# Antibody substitutions at a basic surface of a DUF86 protein

The target is a DUF86 domain-containing protein from Candidatus Berkelbacteria. Its site consists of helical segments and a short loop, and is rich in lysine and arginine. The binder is an antibody Fv, numbered sequentially along each chain. All structures and binding outcomes described here come from computation, not measurement.

Target sequence: MKKNDVIFLEDIIEAVEKIEKFCRGFNSRKFYNNDLIQSAVIRQFEILGEAINHLSSEIKEKHSGINWARAVSFRNILIHGYKEIDYQIVWKTVKTDLPTLKSQVKQILTK

Starting Fv: VH: QVQLKESGPGLVAPSQSLSITCTVSGFSLTDYAVNWVRQPPGKGLEWLGMIDLDGSTYYNSALKSRLSISKDNSKSQVFLKMNSLHTDDTARYYCARESLEGMDYWGQGTTLTVSS VL: DIQMTQSPASLSASVGETVTITCRASGNIYEELAWYQQKQGKSPQLLVYYADMLEDGVPSRFSGSGSGTQYSLKINSLQPEDFGSYYCQHLDNYPYTFGGGTKLEIK

Predicted complex (target, then binder):
Amino acid sequence: MKKNDVIFLEDIIEAVEKIEKFCRGFNSRKFYNNDLIQSAVIRQFEILGEAINHLSSEIKEKHSGINWARAVSFRNILIHGYKEIDYQIVWKTVKTDLPTLKSQVKQILTK
Amino acid sequence: QVQLKESGPGLVAPSQSLSITCTVSGFSLTDYAVNWVRQPPGKGLEWLGMIDLDGSTYYNSALKSRLSISKDNSKSQVFLKMNSLHTDDTARYYCARESLEGMDYWGQGTTLTVSS
Amino acid sequence: DIQMTQSPASLSASVGETVTITCRASGNIYEELAWYQQKQGKSPQLLVYYADMLEDGVPSRFSGSGSGTQYSLKINSLQPEDFGSYYCQHLDNYPYTFGGGTKLEIK
């Protein structure tokens, strides 16, 4: 595994963990009504996507069981229509896709 | 090493008040909400209320007038108070930590008996 | 307030069988549904969250499904340790109402 890939894999985990921290104590209704937390979560999805884009093609091919294209597209999935973000999709992604991605990335780092 | 433990009076007479303490360890009350749930003997679970990270509280609609939840973050303690007890309030009382996944850690519960 | 109607109230099945428990919400809960297992004399334990996500350490013979107002917990190939009570709970908005429970007895 290339040294730079380790850095980007760690950045992915950090971004996911920040999103989890930001959302503690929230239910969906609180999330939909909190512009500050929404913005913080969206920023972390952008960081997450950038980290995945910096991963080598070698590591992505070695771990092709992970849907890297879907993970990169989380920031794109968040946009629904012109200048709108679908916060129901954001919340669902936080609750379902992020735990899976975090677990998969941790397994890469532990061999 | 996340743990929650309830401590209460055990036996209380009708019309009196209940006070139960939930002592937590392995996490901070500034990071997680705590919920209260009760279970009458042989019956199902009933959500009582919760206290959020910032101290905001929410209650079961039917019990709201009799319930008060508070906490002391520095002591890692959450408090449940219930007034005007009835024999129907006889139950095992649980506190549980709320994560994004739901109530992921529960105390062992403490039994309250309301009897004259 | 959202009411959760859970069925059946009790169920008997043999080891190796597959069972399904259902919960119906009185309004859309947007997959904000958890399932809990409570063994006799023990505290509840989280099994499933967000309708179909398995909690870490839960055997893969458990699965959740559903959307909108209708949700199910399926237990494939029942084991002796699966007996006990099962509860659904919605977490869409306060109050976080539980279903009435299902007592699963193994023959």

One side of the site spans target Glu20 to Lys30, including loop residues Arg24, Gly25 and Asn27. The other is a helical face bearing target Trp91, Lys92, Lys95 and Thr96. Antibody residues are labelled VH or VL, and each design is compared with its parent, the best design up to that point.

## Hydrophobic contacts across the site

The first design changes VH Leu53 to Trp and VL Met53 to Glu. In the parent, the leucine rests against target Arg24 and the methionine against target Thr96. Predicted affinity decreases sharply, and the complex cannot be modelled reliably. The large indole may crowd the loop, or the carboxylate may suit a packing role poorly, but the two effects are not separated.

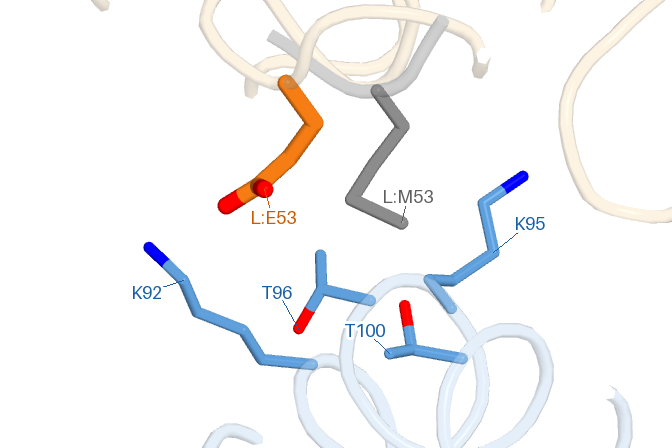
VL Met53 to Glu near target Lys92, Lys95, Thr96 and Thr100, with the old side chain in gray, the new one in orange and target residues in blue. In every panel, a dashed line is a polar contact in that particular model; only those that persist from model to model count as bonds in the text.

The next substitution is VH Leu100 to Ser, in CDR-H3. The leucine lies against target Glu20 and Cys23, while its backbone hydrogen-bonds to target Lys95. The change is predicted to be severely damaging, and no dependable binding geometry emerges. Serine retains the backbone groups, so the likely cause is the loss of nonpolar packing.

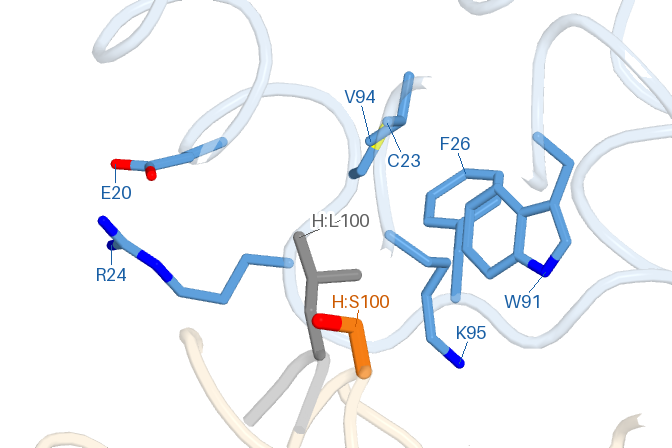
VH Leu100 to Ser among target Glu20, Cys23, Phe26, Trp91, Val94 and Lys95.

VH Leu100 to Ala replaces the same contact with target Glu20 and Cys23, this time with a methyl group. Predicted affinity again decreases greatly, with the antibody's placement left uncertain. Since small polar and small nonpolar residues fare alike, this position appears to need the bulk and reach of leucine.

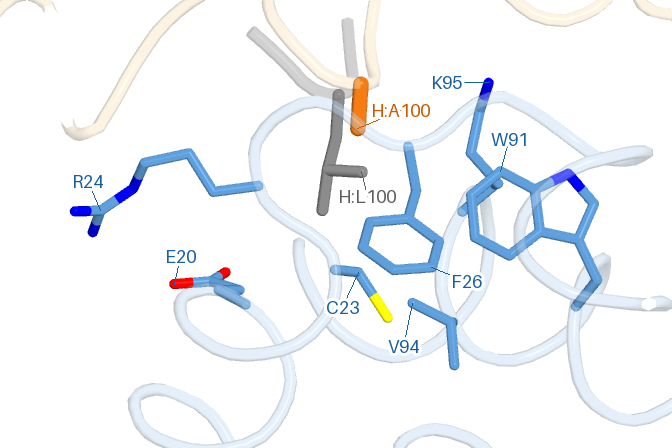
VH Leu100 to Ala beside target Glu20, Cys23, Phe26, Trp91 and Lys95.

## The light-chain loops and their basic neighbours

VL Asn93 to Asp alters a CDR-L3 residue that leans on target Arg29. The substitution is predicted to be advantageous and is carried forward. The aspartate keeps that contact and adds a hydrogen bond to target Asn27. With almost no change in shape, it probably benefits from both the new bond and a negative charge that complements nearby target Arg29 and Lys30.

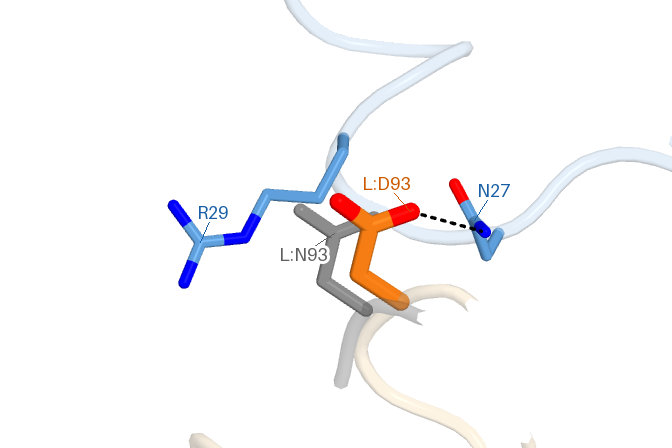
VL Asn93 to Asp with target Asn27 and Arg29.

The following design pairs VL Tyr50 to Trp with VL Asp92 to Glu. The tyrosine lies across target Lys92, Lys95 and Thr96, and the aspartate forms a hydrogen bond with target Ser28 and a salt bridge with target Arg29. Together they are predicted to be strongly damaging, and the model settles on no trustworthy arrangement. Both substitutions preserve chemical class while adding size, so a steric mismatch at either position is plausible.

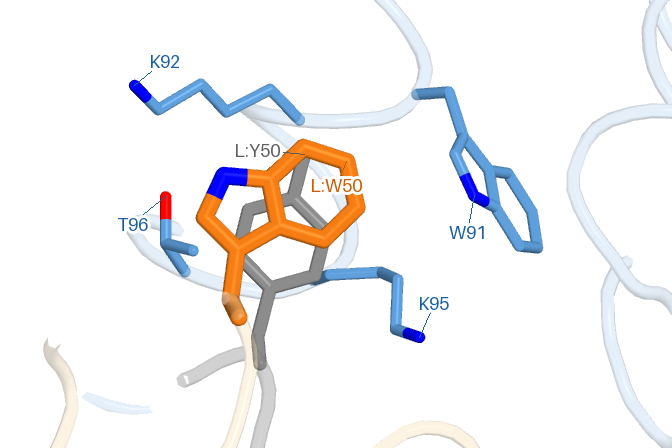
VL Tyr50 to Trp against target Trp91, Lys92, Lys95 and Thr96.

VL Glu32 to Arg reverses the charge of a CDR-L1 residue that hydrogen-bonds to target Trp91 and forms a salt bridge with target Lys95. A large decrease in predicted affinity follows, without a reliable structure to inspect. Arginine is longer, cannot accept the indole's hydrogen bond and would face a like charge, any of which could account for the loss.

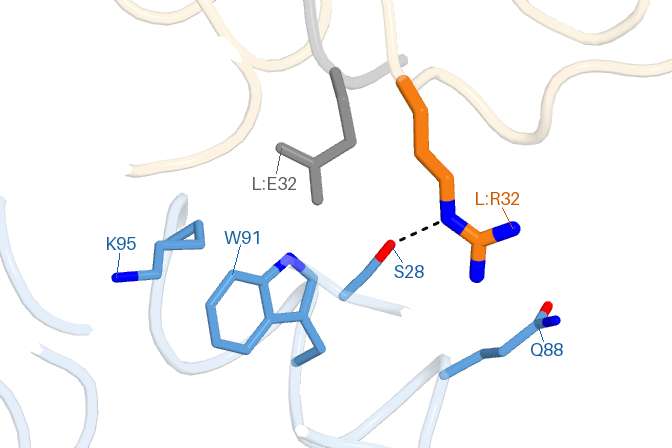
VL Glu32 to Arg near target Ser28, Gln88, Trp91 and Lys95.

Another design combines VH Tyr32 to Trp, VL Glu32 to Tyr and VL Tyr50 to Trp. The original residues contact, respectively, target Arg24, target Trp91 and Lys95, and the helical face from target Lys92 to Thr96. The combination is predicted to be highly damaging, and its contacts cannot be assigned with confidence. Added aromatic bulk and the removal of an acid are both possible causes, with no single substitution isolated.

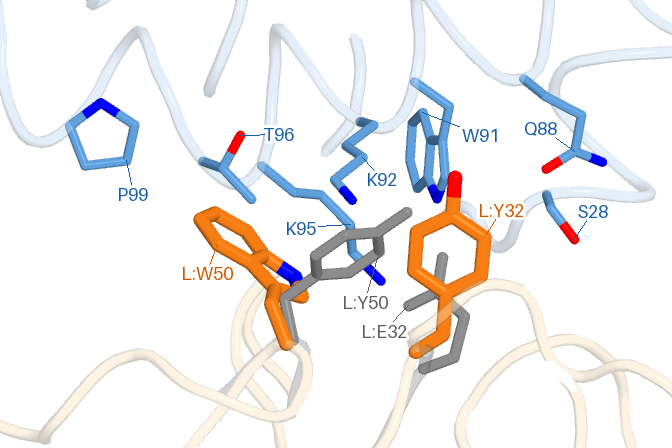
VL Glu32 to Tyr and VL Tyr50 to Trp, with target Ser28, Trp91, Lys92, Lys95 and Thr96.

VL Tyr50 to Ala, made alone, removes the ring that covers target Lys92, Lys95 and Thr96. Predicted affinity decreases, so the parent is retained. Alanine only grazes target Lys95 and Thr96, and a new salt bridge between VH Asp31 and target Arg24 does not compensate. The ring probably supplies a broad surface for the hydrocarbon portions of the lysine side chains.

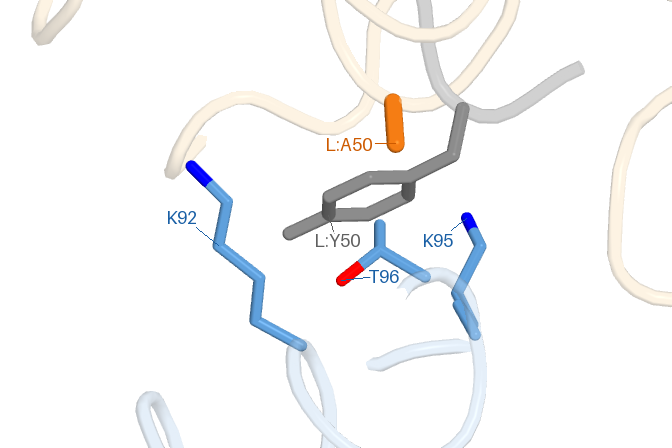
VL Tyr50 to Ala opposite target Lys92, Lys95 and Thr96.

## CDR-H2 and CDR-L3 around the target loop

VH Asp52 to Asn and VL Asp92 to Phe remove two acids at once. The first forms a salt bridge with target Lys30, while the second bonds to target Ser28 and Arg29. Predicted affinity increases, and both substitutions enter the parent.

VH Asn52 now sits against target Gly25 and hydrogen-bonds to its backbone, and VL Phe92 lies along target Arg29. Meanwhile, VH Tyr58 and VL Tyr94 lose their contacts with target Lys30. Exposed salt bridges often contribute little because water competes for the charges, so a backbone bond and nonpolar packing may be worth more here. The gain cannot be assigned to either substitution alone.

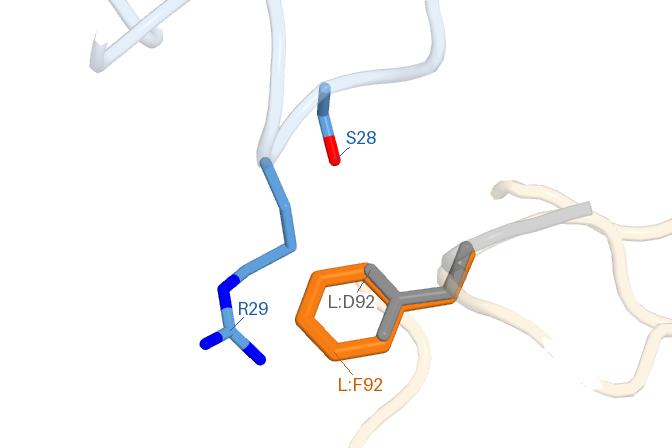
VL Asp92 to Phe beside target Ser28 and Arg29.

The next design carries VH Leu53 to Phe, VL Tyr50 to Val and VL Asp93 to Asn. The leucine touches target Arg24, the tyrosine covers the helical face, and in this parent the aspartate forms a salt bridge with target Arg29. The set is predicted to be very damaging and yields no credible bound structure. It undoes a favorable substitution and shortens a residue already sensitive to truncation, so the result says little about the phenylalanine itself.

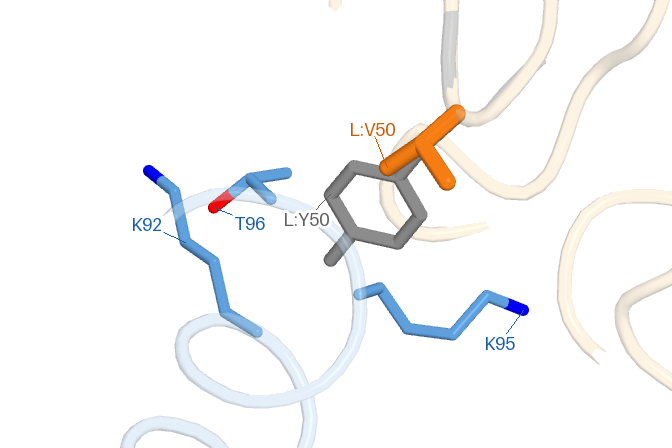
VL Tyr50 to Val, overlaid on the earlier design's pose, with target Lys92, Lys95 and Thr96.

VH Asn52 to Leu and VL Asp93 to Ser replace the residues bonded to the target Gly25 backbone and to target Arg29, respectively. Predicted affinity decreases steeply, and the binding mode is unresolved. A leucine side chain cannot hydrogen-bond and serine carries no charge, which suggests that at least one of these polar interactions matters.

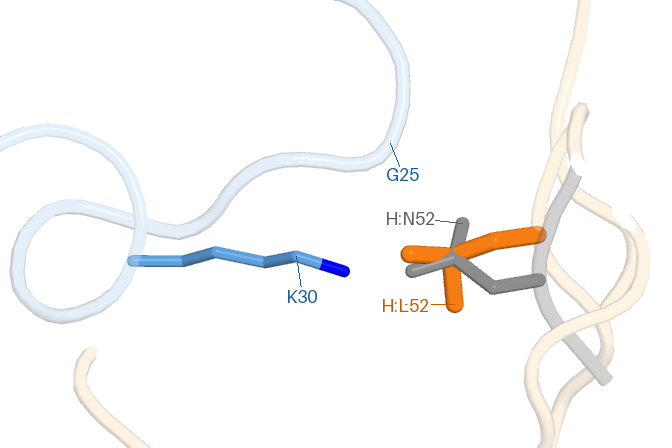
VH Asn52 to Leu near target Gly25 and Lys30.

## The light-chain centre and its rim

VH Met103 to Phe, VL Glu32 to Asp and VL Leu91 to Asn are introduced together. The methionine has no persistent target contact, the glutamate bonds to target Trp91 and Lys95, and the leucine just brushes target Asn27. This design is predicted to be advantageous and becomes the parent.

VL Asp32 hydrogen-bonds to target Ser28 and Trp91 but lacks the salt bridge. VL Asn91 lightly contacts target Asn27, Ser28 and Lys95, and VH Phe103 makes no lasting contact. Elsewhere, VH Tyr58 regains target Lys30 and hydrogen-bonds to it, VL Phe92 gains a backbone-to-backbone bond with target Arg29, and VL Tyr96 loses its bond to target Asn27. The shorter acid may let CDR-L3 settle closer, although either accompanying substitution could also reshape the loops.

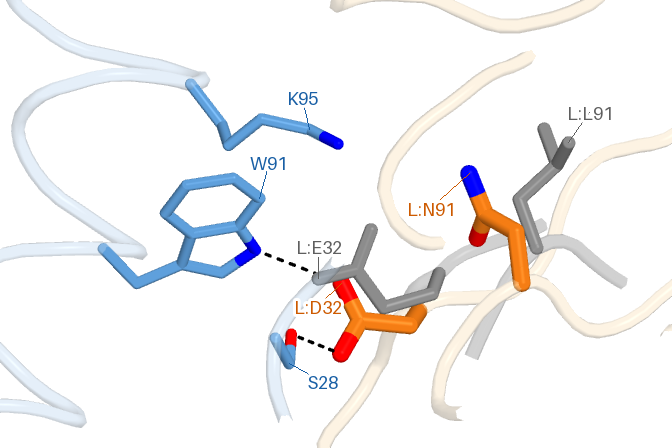
VL Glu32 to Asp and VL Leu91 to Asn, with target Ser28, Trp91 and Lys95.

VL Glu55 to Ile is then paired with VL Phe92 to Leu. The glutamate does not steadily engage the target, whereas the phenylalanine rests on target Ser28 and Arg29. Predicted affinity increases, and both are kept.

VL Leu92 preserves the packing and backbone bond with target Arg29. VL Asp93 shifts its salt bridge from target Arg29 to Lys30 and hydrogen-bonds to target Asn27, while VH Tyr58 loses its hydrogen bond to target Lys30. Framework residue VL Tyr49 gains a bond to the target Lys95 backbone. VL Ile55 has no stable target contact, so any contribution it makes is presumably indirect.

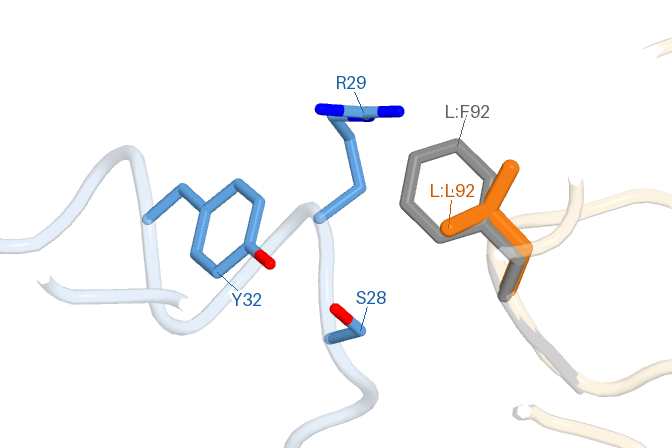
VL Phe92 to Leu with the target's Ser28, Arg29 and Tyr32.

VL Glu31 to Gln, at a position without consistent target contact, accompanies VL Tyr50 to Ser, at the ring covering target Lys92, Lys95 and Thr96. The pair is predicted to be severely damaging.

VL Gln31 hydrogen-bonds to target Lys92, and VL Ser50 to target Lys92 and Lys95. New salt bridges join VL Asp32 to target Lys95 and VL Asp52 to target Lys92. However, VL Asp32 loses its bond to target Trp91, VL Asp93 loses its bridge to target Lys30, and VH Leu100 shifts from target Glu20 to Trp91. The added polar bonds apparently cannot replace the aromatic packing and the contacts lost with it.

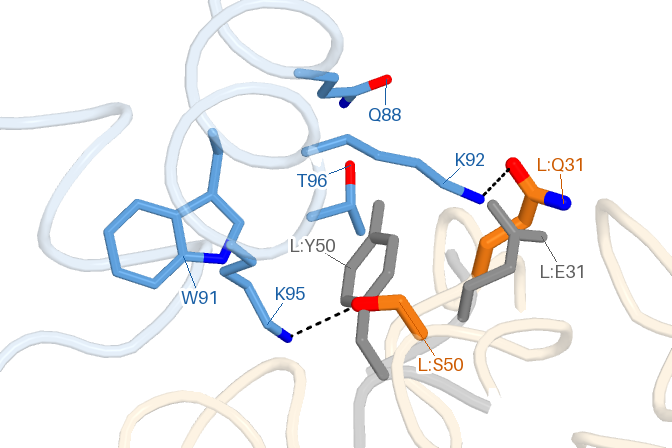
VL Tyr50 to Ser and VL Glu31 to Gln along target Gln88, Trp91, Lys92, Lys95 and Thr96.

VL Tyr50 to His and VL Tyr94 to Phe exchange two rings, one on the helical face and one against target Lys30. Predicted affinity decreases, and neither is adopted. VL His50 contacts target Lys92 and Thr96 but no longer Lys95. VL Phe94 keeps its packing, yet neighbouring VL Asp93 loses its bonds to target Asn27 and Lys30. The smaller ring, the missing hydroxyl or both may be responsible.

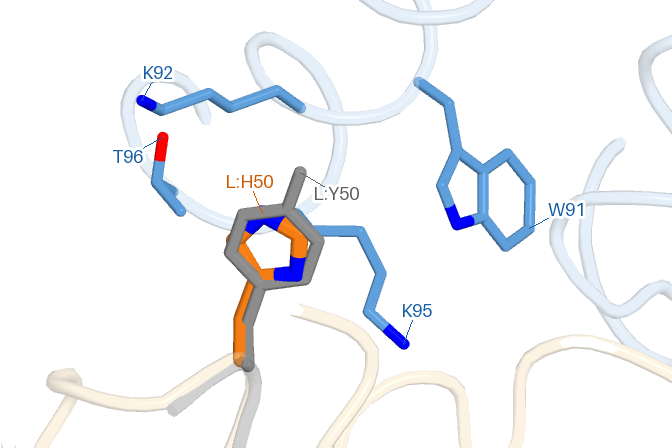
VL Tyr50 to His near target Trp91, Lys92, Lys95 and Thr96.

## The whole interface

The best design is the one that introduces VL Ile55 and VL Leu92. It also carries VH Asn52, VH Phe103, VL Asp32, VL Asn91 and VL Asp93. Its predicted binding is far better than that of the starting Fv, and its interface is modelled with confidence.

Final Fv: VH: QVQLKESGPGLVAPSQSLSITCTVSGFSLTDYAVNWVRQPPGKGLEWLGMINLDGSTYYNSALKSRLSISKDNSKSQVFLKMNSLHTDDTARYYCARESLEGFDYWGQGTTLTVSS VL: DIQMTQSPASLSASVGETVTITCRASGNIYEDLAWYQQKQGKSPQLLVYYADMLIDGVPSRFSGSGSGTQYSLKINSLQPEDFGSYYCQHNLDYPYTFGGGTKLEIK

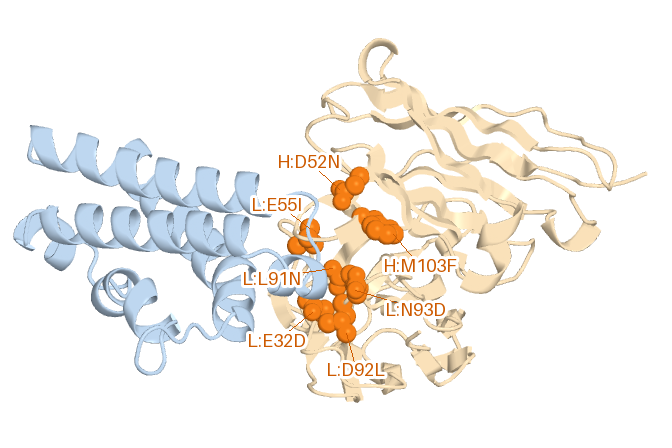
The final complex, with the target in pale blue, the binder in pale orange and side chains that differ from the start as orange spheres.

The predictions favor two packing anchors: leucine at VH 100 against target Glu20 and Cys23, and tyrosine at VL 50 across target Lys92, Lys95 and Thr96. Shortening either is predicted to be damaging on its own, and every design that replaces VL Tyr50 falls below its parent.

Around these anchors, they favor selectively placed acids: aspartate at VL 93 for target Asn27, Arg29 and Lys30, and an acid at VL 32 beside target Trp91. Designs with several substitutions also support an amide at VH 52 for the target Gly25 backbone and a hydrophobic residue at VL 92 against target Arg29, so this basic surface does not appear to need an acid opposite every positive charge.

The predictions disfavor small residues at either anchor and arginine at VL 32. Larger aromatics at VH 32, VH 53, VL 32 and VL 50 also look unfavorable, although they are tested only in combination. Across the site, preserving close packing is favored over trading it for additional polar bonds.